Side-chain swaps in a nanobody designed against a Pseudoalteromonas cupin

Target, the cupin or possibly one domain of it: MGSVQHATFKGLAITPLYKDDFEDVSLLHFKAGANMQISASGGAELLVLEGDVSEQSDVLVKHSWLRLPINSELNITAGKHGAKVWLKLGHLTDVNKQIERVQNA

Starting nanobody, numbered sequentially like the target: QVQLVESGGGLVQAGGSLRLSCGASGTTISYYSMGWYRQASGKQRELVASIDSFGDTNYADSVKGRFTISRDNAKNTVYLQMNSLKPEDTAVYYCKAIVLDQGGIHDYWGQGTQVTVSS

The two are predicted to dock like this:
């Protein structure tokens, strides 16, 4: 039995969509009532694709958007029918490098 | 440290079968999304098959019906059963593990194992 370095989340499945030096994009599938709490040190952007999630006291239904600045905490819990969520992380970490890349391209 | 080690590659005649294994250490893979990717010489690395923590699978069109991904969480291992092998399946096959924790998304790759299918 190896030691676990990651505090993973029960009832959550991840499907990677896209990753580069600036952002990491995935789909998350939540079983009913599953909770996820992650540090959004590079910002987070979340779109609810199916079902609903609650963030603090707010309910985010299908097609709701949540955007968090750098150094935020993302804490969501899926509703009683689960949820499917598009998640982008890290895209705000180095905005100046992204601006320079576009100007030089 | 999370390590992934592939095994089971080799040389096989067209029409034959191989079973690849990906053993994990330094973590328990039950919460991970696991996948097999392959890279043929001069080509981009492509997804072959994946299995998420719920057990749901996905396959590239080129391998559907011939390849089967499975996981054995008790053995901390993921398998790729490859049947009806064709020369175009020749590639280095890589195991990938993806997990989400409080610090975000983490991925890990194995070193790869060569599969060569002779005509």
């Amino acid at each position: 039995m190896g030691s676990v370095q990651h505090a993973t989340f029960k009832g959550l499945a991840i499907t990677p969509l896209y990753k580069d030096d600036f952002e990491d994009v995935s789909l998350l599938h939540f079983k009913a009532g599953a909770n996820m709490q992650i540090s959004a040190s590079g910002g987070a952007e979340l779109l609810v694709l199916e079902g609903d999630v609650s963030e603090q006291s707010d309910v985010l239904v299908k097609h709701s958007w949540l955007r968090l600045p750098i150094n935020s905490e993302l804490n969501i819990t899926a509703g009683k029918h689960g949820a499917k969520v598009w998640l982008k992380l890290g895209h705000l970490t180095d905005v100046n490098k992204q601006i320079e890349r576009v100007q030089n391209a | 440290q999370v390590q992934l080690v592939e095994s089971g590659g080799g040389l096989v005649q067209a029409g034959g079968s191989l079973r690849l294994s990906c053993g994990a250490s330094g973590t328990t893979i039950s919460y991970y999304s696991m996948g097999w990717y392959r890279q043929a010489s001069g080509k981009q690395r492509e997804l072959v098959a994946s299995i998420d923590s719920f057990g749901d699978t996905n396959y590239a069109d080129s391998v559907k019906g011939r390849f089967t991904i499975s996981r054995d969480n008790a053995k901390n291992t993921v398998y790729l059963q490859m049947n009806s092998l064709k020369p175009e399946d020749t590639a280095v096959y890589y195991c990938k593990a993806i997990v989400l924790d409080q610090g975000g998304i983490h991925d890990y790759w194995g070193q790869g194992t060569q599969v060569t299918v002779s005509s």

All structures and binding effects were computed rather than measured, and they may be mistaken.

Carrying D52N+D101G, the nanobody was predicted to be a weaker binder than the incumbent, here the starting design. In CDR2, N52 rested against target A13 as the aspartate had. In CDR3, D101 had packed against and hydrogen-bonded to target H6, whereas glycine held no lasting contact. The pose also shifted, with binder L100 gaining contact with target I14 and binder S33 losing it. The missing link to H6 may have mattered, but the two swaps were not separated.

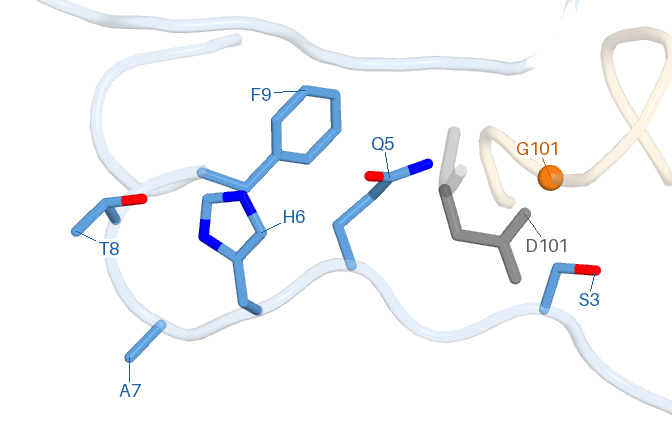
Binder D101G near target H6, A7, T8 and F9, with the old side chain gray, the new one orange and target residues blue. These views use one predicted model apiece and draw its polar contacts as dashes; the text counts only contacts that most of the models share.

With S33A+Q102G, the predicted complex appeared far less stable than the incumbent's. S33 in CDR1 had lain against target I14 and hydrogen-bonded to its backbone. Q102 in CDR3 had touched target F9 and formed a main-chain hydrogen bond with target S39. The variant could not be placed reliably, so its contacts were unknown. Alanine lacks the hydroxyl, and glycine, although capable of main-chain bonding, may have made the loop too flexible.

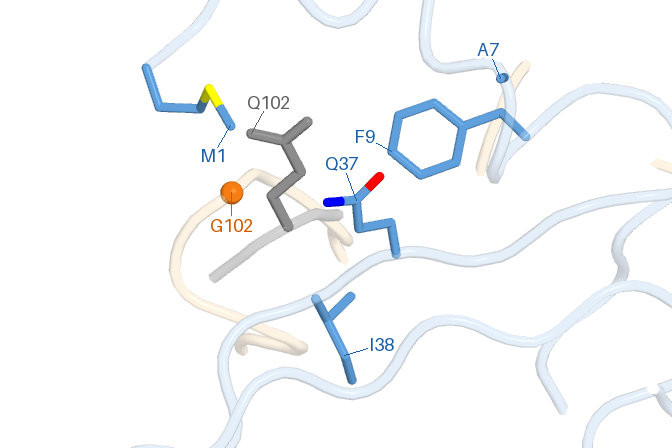
Binder Q102G near target F9, Q37 and I38.

Judged against the incumbent, I98W+L100D conferred greatly diminished predicted binding. Both CDR3 residues had made nonpolar contacts, I98 with target I14 and P16, and L100 with target F9, L28, M36 and I38. No dependable pose emerged. Burying a carboxylate among such side chains is usually costly, and tryptophan may have been too large for the space isoleucine had filled.

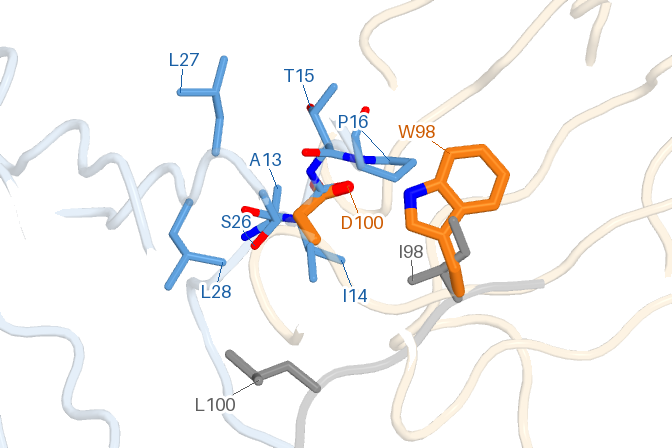
Binder I98W+L100D laid onto the earlier design's pose, with target I14, P16 and L28.

Y31H+D52G was expected to make the nanobody a much looser binder than the incumbent. Y31 in CDR1 had leaned on T8 in a target loop, and D52 on A13 in a target strand. The variant's position on the target was uncertain. Both swaps reduced side-chain size and could have thinned the packing, but the old contacts alone did not explain so large a loss.

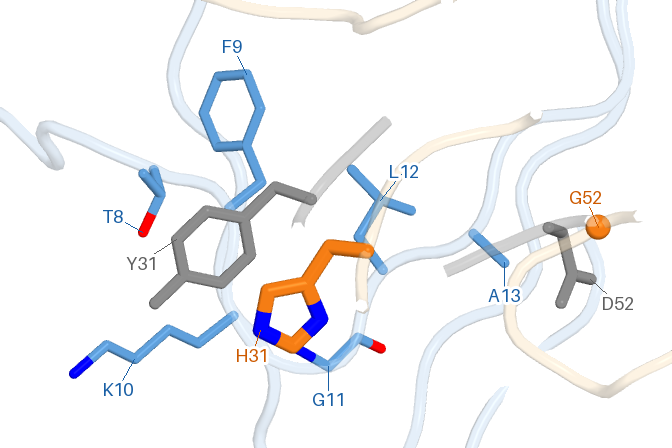
Binder Y31H+D52G near target T8, K10 and A13.

With Y31D+I105K in place, the incumbent was predicted to be outperformed. Whereas Y31 had only packed against target T8, D31 also hydrogen-bonded to it and formed a salt bridge with target K10. In CDR3, I105 had touched target I14, D24 and L89. K105 gave up L89, kept the others and formed a salt bridge with D24. Elsewhere, binder L100 reached target I14, binder Q102 added a hydrogen bond involving the backbone at target S39, and binder D107 lay close to the similarly charged target D24.

Each new residue met an opposite charge, a plausible basis for the gain, although neither could be credited alone. This variant became the incumbent.

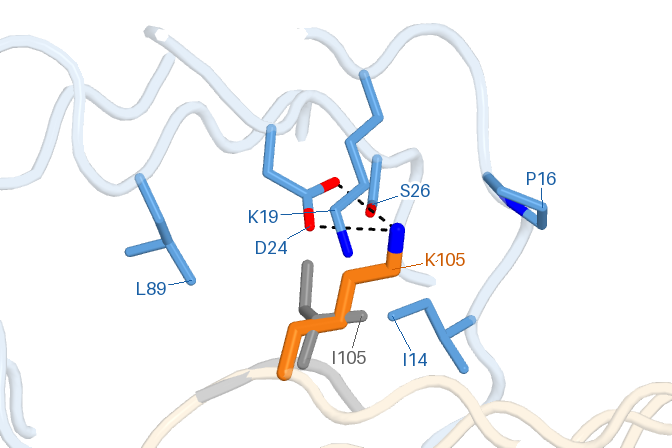
Binder I105K near target I14, D24, S26 and L89.

Carrying S53V+D101S, the nanobody was predicted to bind more weakly than the new incumbent. S53 in CDR2 had hydrogen-bonded to the backbone of target L12, while valine, having no hydroxyl, simply rested on target A13. D101 had packed against target H6, but serine only grazed that residue and its surroundings. Binder Q102 also lost its recently added bond to target S39. Poorer anchoring of both loops may have accounted for the decline.

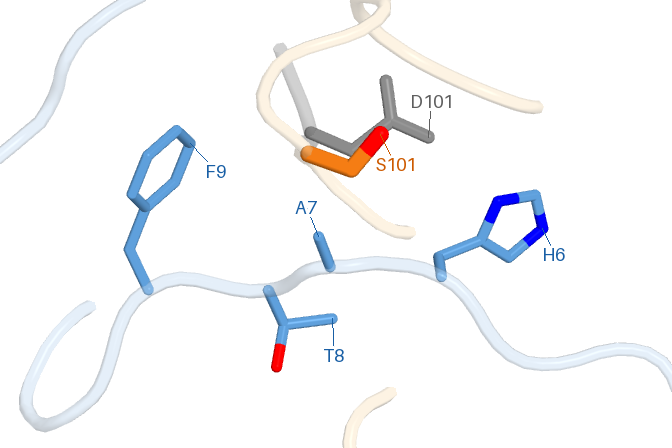
Binder D101S near target H6, A7, T8 and F9.

With F54W+D101Y, the modelled complex appeared much less stable than the incumbent's. F54 in CDR2 had spread across target G11, L12, A13, H29 and K31, and D101 had sat against target H6. The variant had no trustworthy pose. Both swaps added aromatic bulk, so crowding at either site was a possible cause.

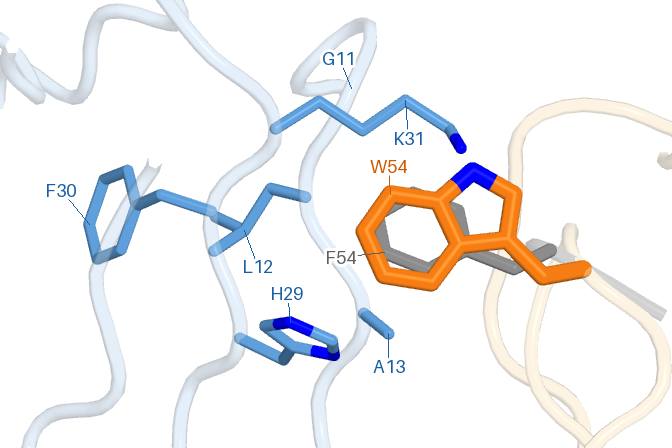
Binder F54W near target G11, L12, A13, H29 and K31.

Relative to the incumbent, S53W+K105Y sharply diminished predicted binding. The swaps removed the hydroxyl that had bonded to the backbone of target L12 and the positive charge that had paired with target D24. With the variant's placement unresolved, no new contacts could be read. Large rings were presumably poor substitutes for these polar interactions.

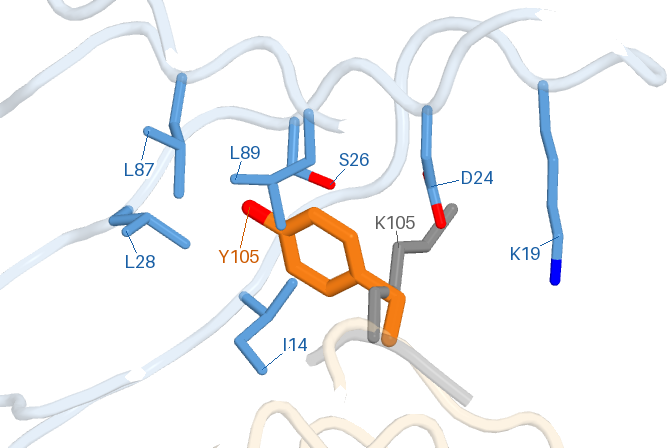
Binder K105Y near target I14, K19, D24 and S26.

D52S+F54P was predicted to leave the nanobody a far looser binder than the incumbent. D52 had touched target A13, and F54 had covered the patch around target G11 and H29. No convincing binding arrangement was found. Proline offers much less surface than phenylalanine and restricts the backbone, so it may have both uncovered that patch and distorted CDR2, though the serine could also have contributed.

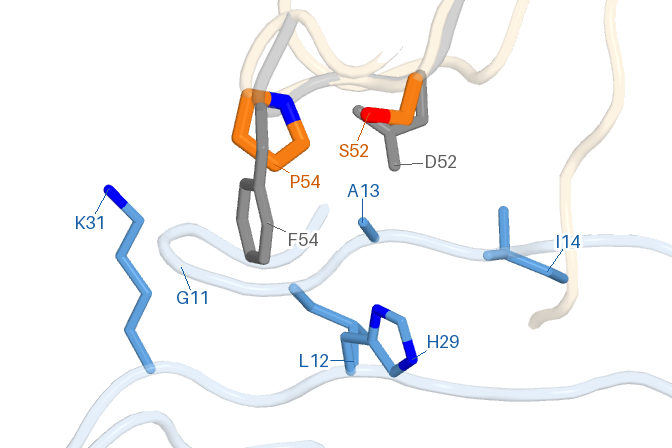
Binder D52S+F54P laid onto the earlier design's pose, with target G11, A13, H29 and K31.

Had F54E+Q102L gone ahead, the incumbent was expected to remain the better binder by a wide margin. The pose was again unreliable. Glutamate replaced the broad ring face that F54 had presented to the target, and the nearby target K31 apparently offered no adequate compensation. Q102 had bonded to target S39 through the main chain, which leucine could in principle still do, so the old contacts did not settle that swap's role.

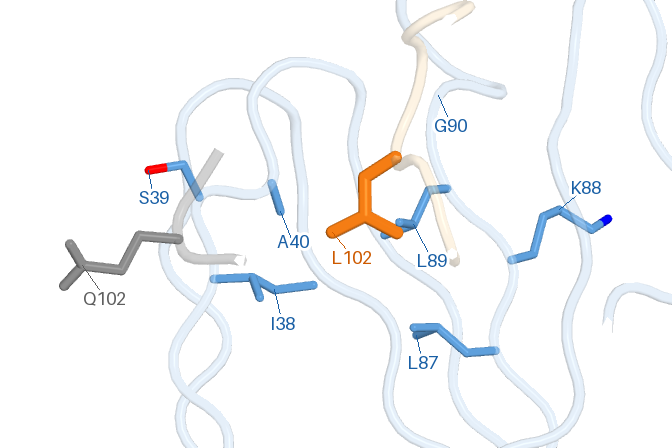
Binder Q102L laid onto the earlier design's pose, with target I38, S39 and L89.

Carrying S33I+D101W, the nanobody was modelled as a far weaker binder than the incumbent. S33 had sat against target I14, bonded to its backbone, and D101 had rested on target H6. The variant's contacts could not be established. Branched isoleucine might have fitted poorly so near the target strand, and tryptophan might have crowded the loop bearing H6.

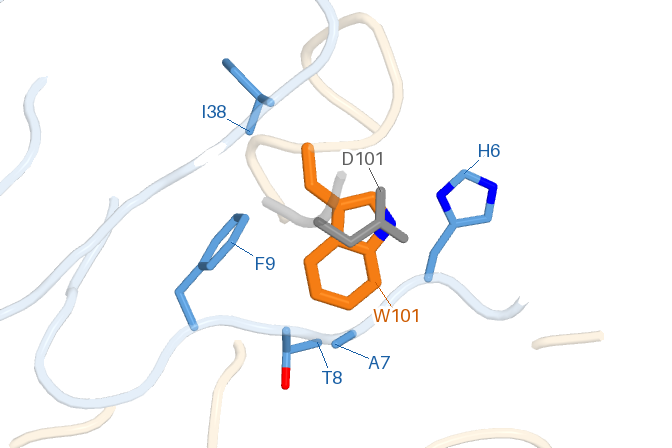
Binder D101W laid onto the earlier design's pose, with target H6, T8, F9 and I38.

With S30R+Y32F, the computed complex appeared about as stable as the incumbent's. Neither serine nor arginine at binder position 30 kept up a contact with the target, and both rings at position 32 merely brushed target T8. Binder Q102 regained contact with target F9, without evident benefit. These CDR1 positions seemed too peripheral to matter much, and the incumbent was retained.

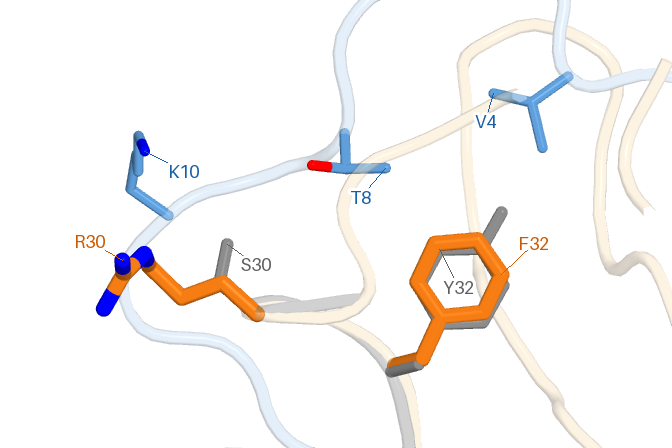
Binder S30R+Y32F near target V4, T8 and K10.

Judged against the incumbent, Y32F+L100R conferred much poorer predicted binding. Y32 had only skimmed target T8, whereas L100 had nestled among target F9, I14 and L28. No reliable pose was obtained. Because Y32F had been tolerated alongside S30R, arginine was the likelier cause. Together with the L100D variant, this suggested that the nonpolar site accepted neither sign of charge.

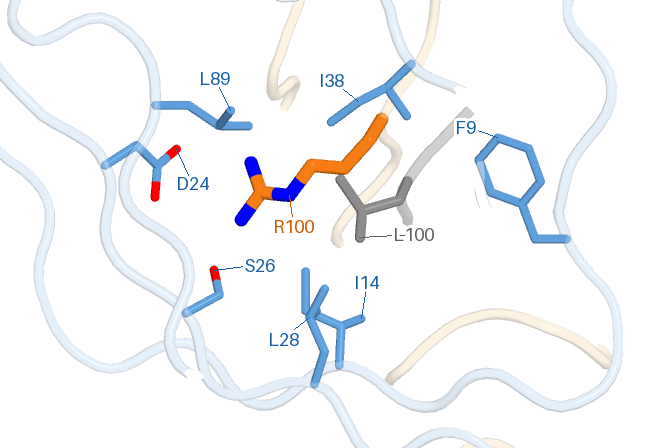
Binder L100R laid onto the earlier design's pose, with target F9, I14, L28 and I38.

F54L+D107Q was expected to make the nanobody a looser binder than the incumbent. Leucine preserved most of the phenylalanine's contacts but lost target L12. In CDR3, the neutral Q107 escaped the like-charge approach to target D24, but it gave up the salt bridge with target K19 and scarcely reached that lysine. Binder Q102 picked up target F9. Reduced packing, the missing charge pair or both may have outweighed any relief from repulsion.

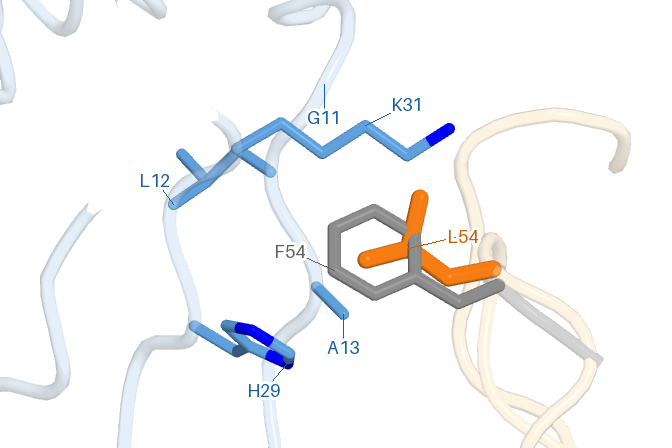
Binder F54L near target G11, L12, A13, H29 and K31.

With S33M+D107E adopted, the incumbent was predicted to be surpassed. M33 relinquished the serine's packing and backbone hydrogen bond at target I14 and lay against target P16 instead, a suitable partner for a flexible nonpolar chain. E107, like the aspartate, formed a salt bridge with target K19 and stayed near target D24. Binder K105 gained a hydrogen bond to target S26.

The gain could not be assigned to either swap. It did show that the serine's hydrogen bond was dispensable here, so losing that bond was a doubtful explanation for the S33A and S33I variants. Both swaps were carried forward in the new incumbent.

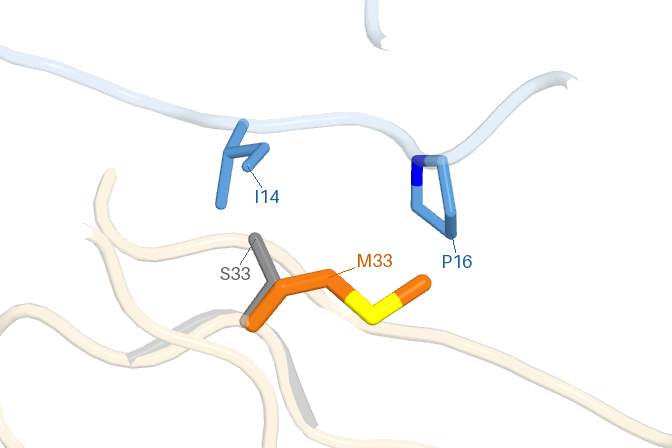
Binder S33M near target I14 and P16.

Carrying D52Y+L100M, the nanobody was predicted to bind far more weakly than this incumbent. Y52 lost the aspartate's packing on target A13 and only glanced off target I14 and T15. M100 kept target F9 and L28, lost I14, and reached L12, M36 and I38. Methionine thus remained well surrounded by nonpolar residues, and the contacts did not readily explain the size of the drop.

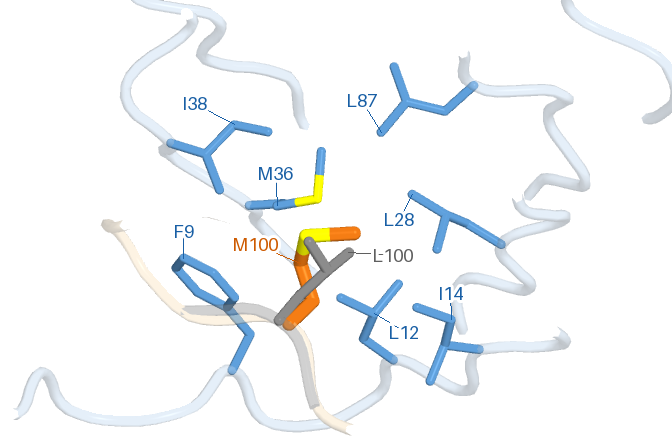
Binder L100M near target F9, L12, I14, L28, M36 and I38.

With F54R+G103N, the predicted complex appeared far less stable than the incumbent's. R54 retained target A13 and H29 but lost G11, L12 and K31, and its charge may have been unwelcome beside that lysine. In CDR3, G103 had lightly touched target H6, whereas asparagine made no persistent contact. Binder D101 also came away from H6, so the loss could have arisen in either loop.

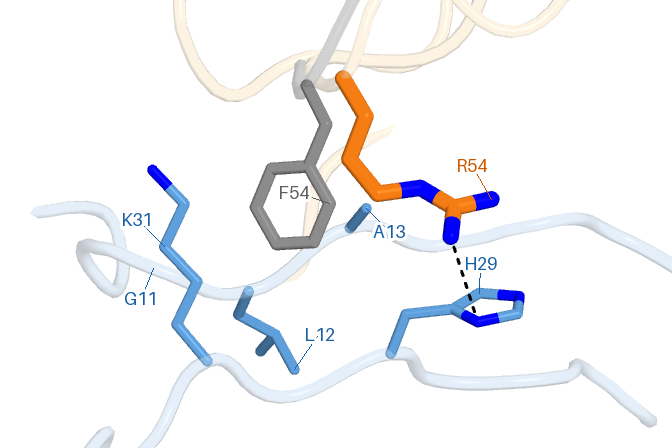
Binder F54R near target G11, L12, A13, H29 and K31.

Compared with the incumbent, D52E+V99I conferred diminished predicted binding. The longer E52 exchanged packing on target A13 for a hydrogen bond to target T15. In CDR3, I99 rested on target T8 as valine had. The new bond may not have repaid the lost packing, although a cost from the larger isoleucine could not be excluded.

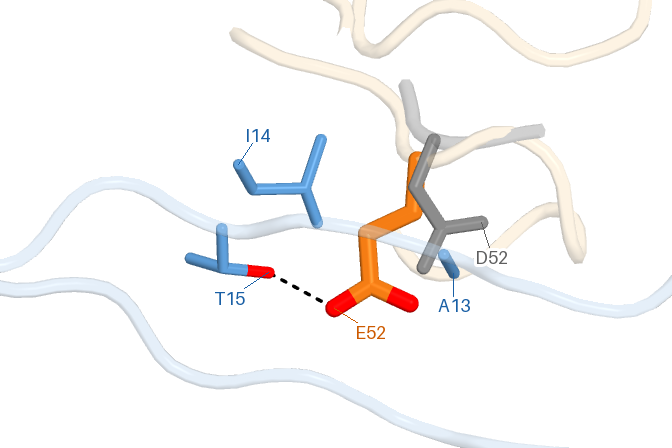
Binder D52E near target A13, I14 and T15.

The best design overall carried Y31D+S33M+I105K+D107E. It was predicted to bind far better than the starting nanobody, and its interface was modelled with confidence.

Final sequence: QVQLVESGGGLVQAGGSLRLSCGASGTTISDYMMGWYRQASGKQRELVASIDSFGDTNYADSVKGRFTISRDNAKNTVYLQMNSLKPEDTAVYYCKAIVLDQGGKHEYWGQGTQVTVSS

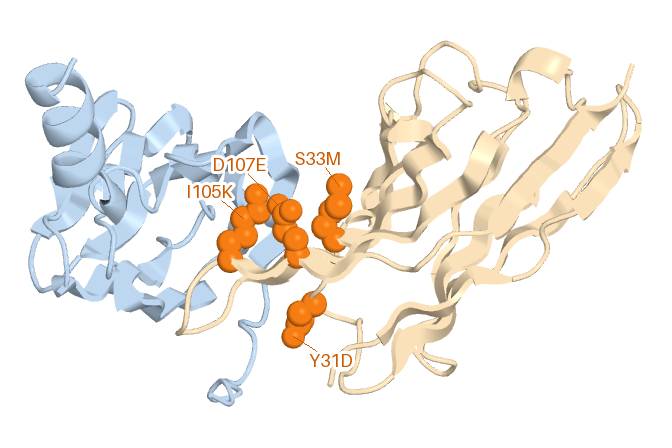
The whole final complex, with the target pale blue, the binder pale orange and side chains that differ from the start as orange spheres.

The predictions favored nonpolar packing combined with matched charges, although every swap was assessed as part of a pair. The packing came from binder F54 over target G11, L12, A13, H29 and K31, binder L100 among target F9, I14 and L28, binder I98 on target I14 and P16, binder M33 on target P16, and binder V99 on target T8. The preferred charges were an acid at binder position 31 for target K10, lysine at 105 for target D24, and an acid at 107 for target K19. The small hydroxyl side chain of binder S53 bonded to the backbone of target L12, and the main chain of binder Q102 paired with target S39. Aspartate remained the favored residue at binder positions 52 and 101, against target A13 and H6 respectively.

The predictions argued against charge at binder position 100, replacement of the phenylalanine at 54, glycine at 52, 101 or 102, and large aromatic residues at 52, 53, 98, 101 or 105. Binder positions 30 and 32 appeared to tolerate change but offered no evident gain.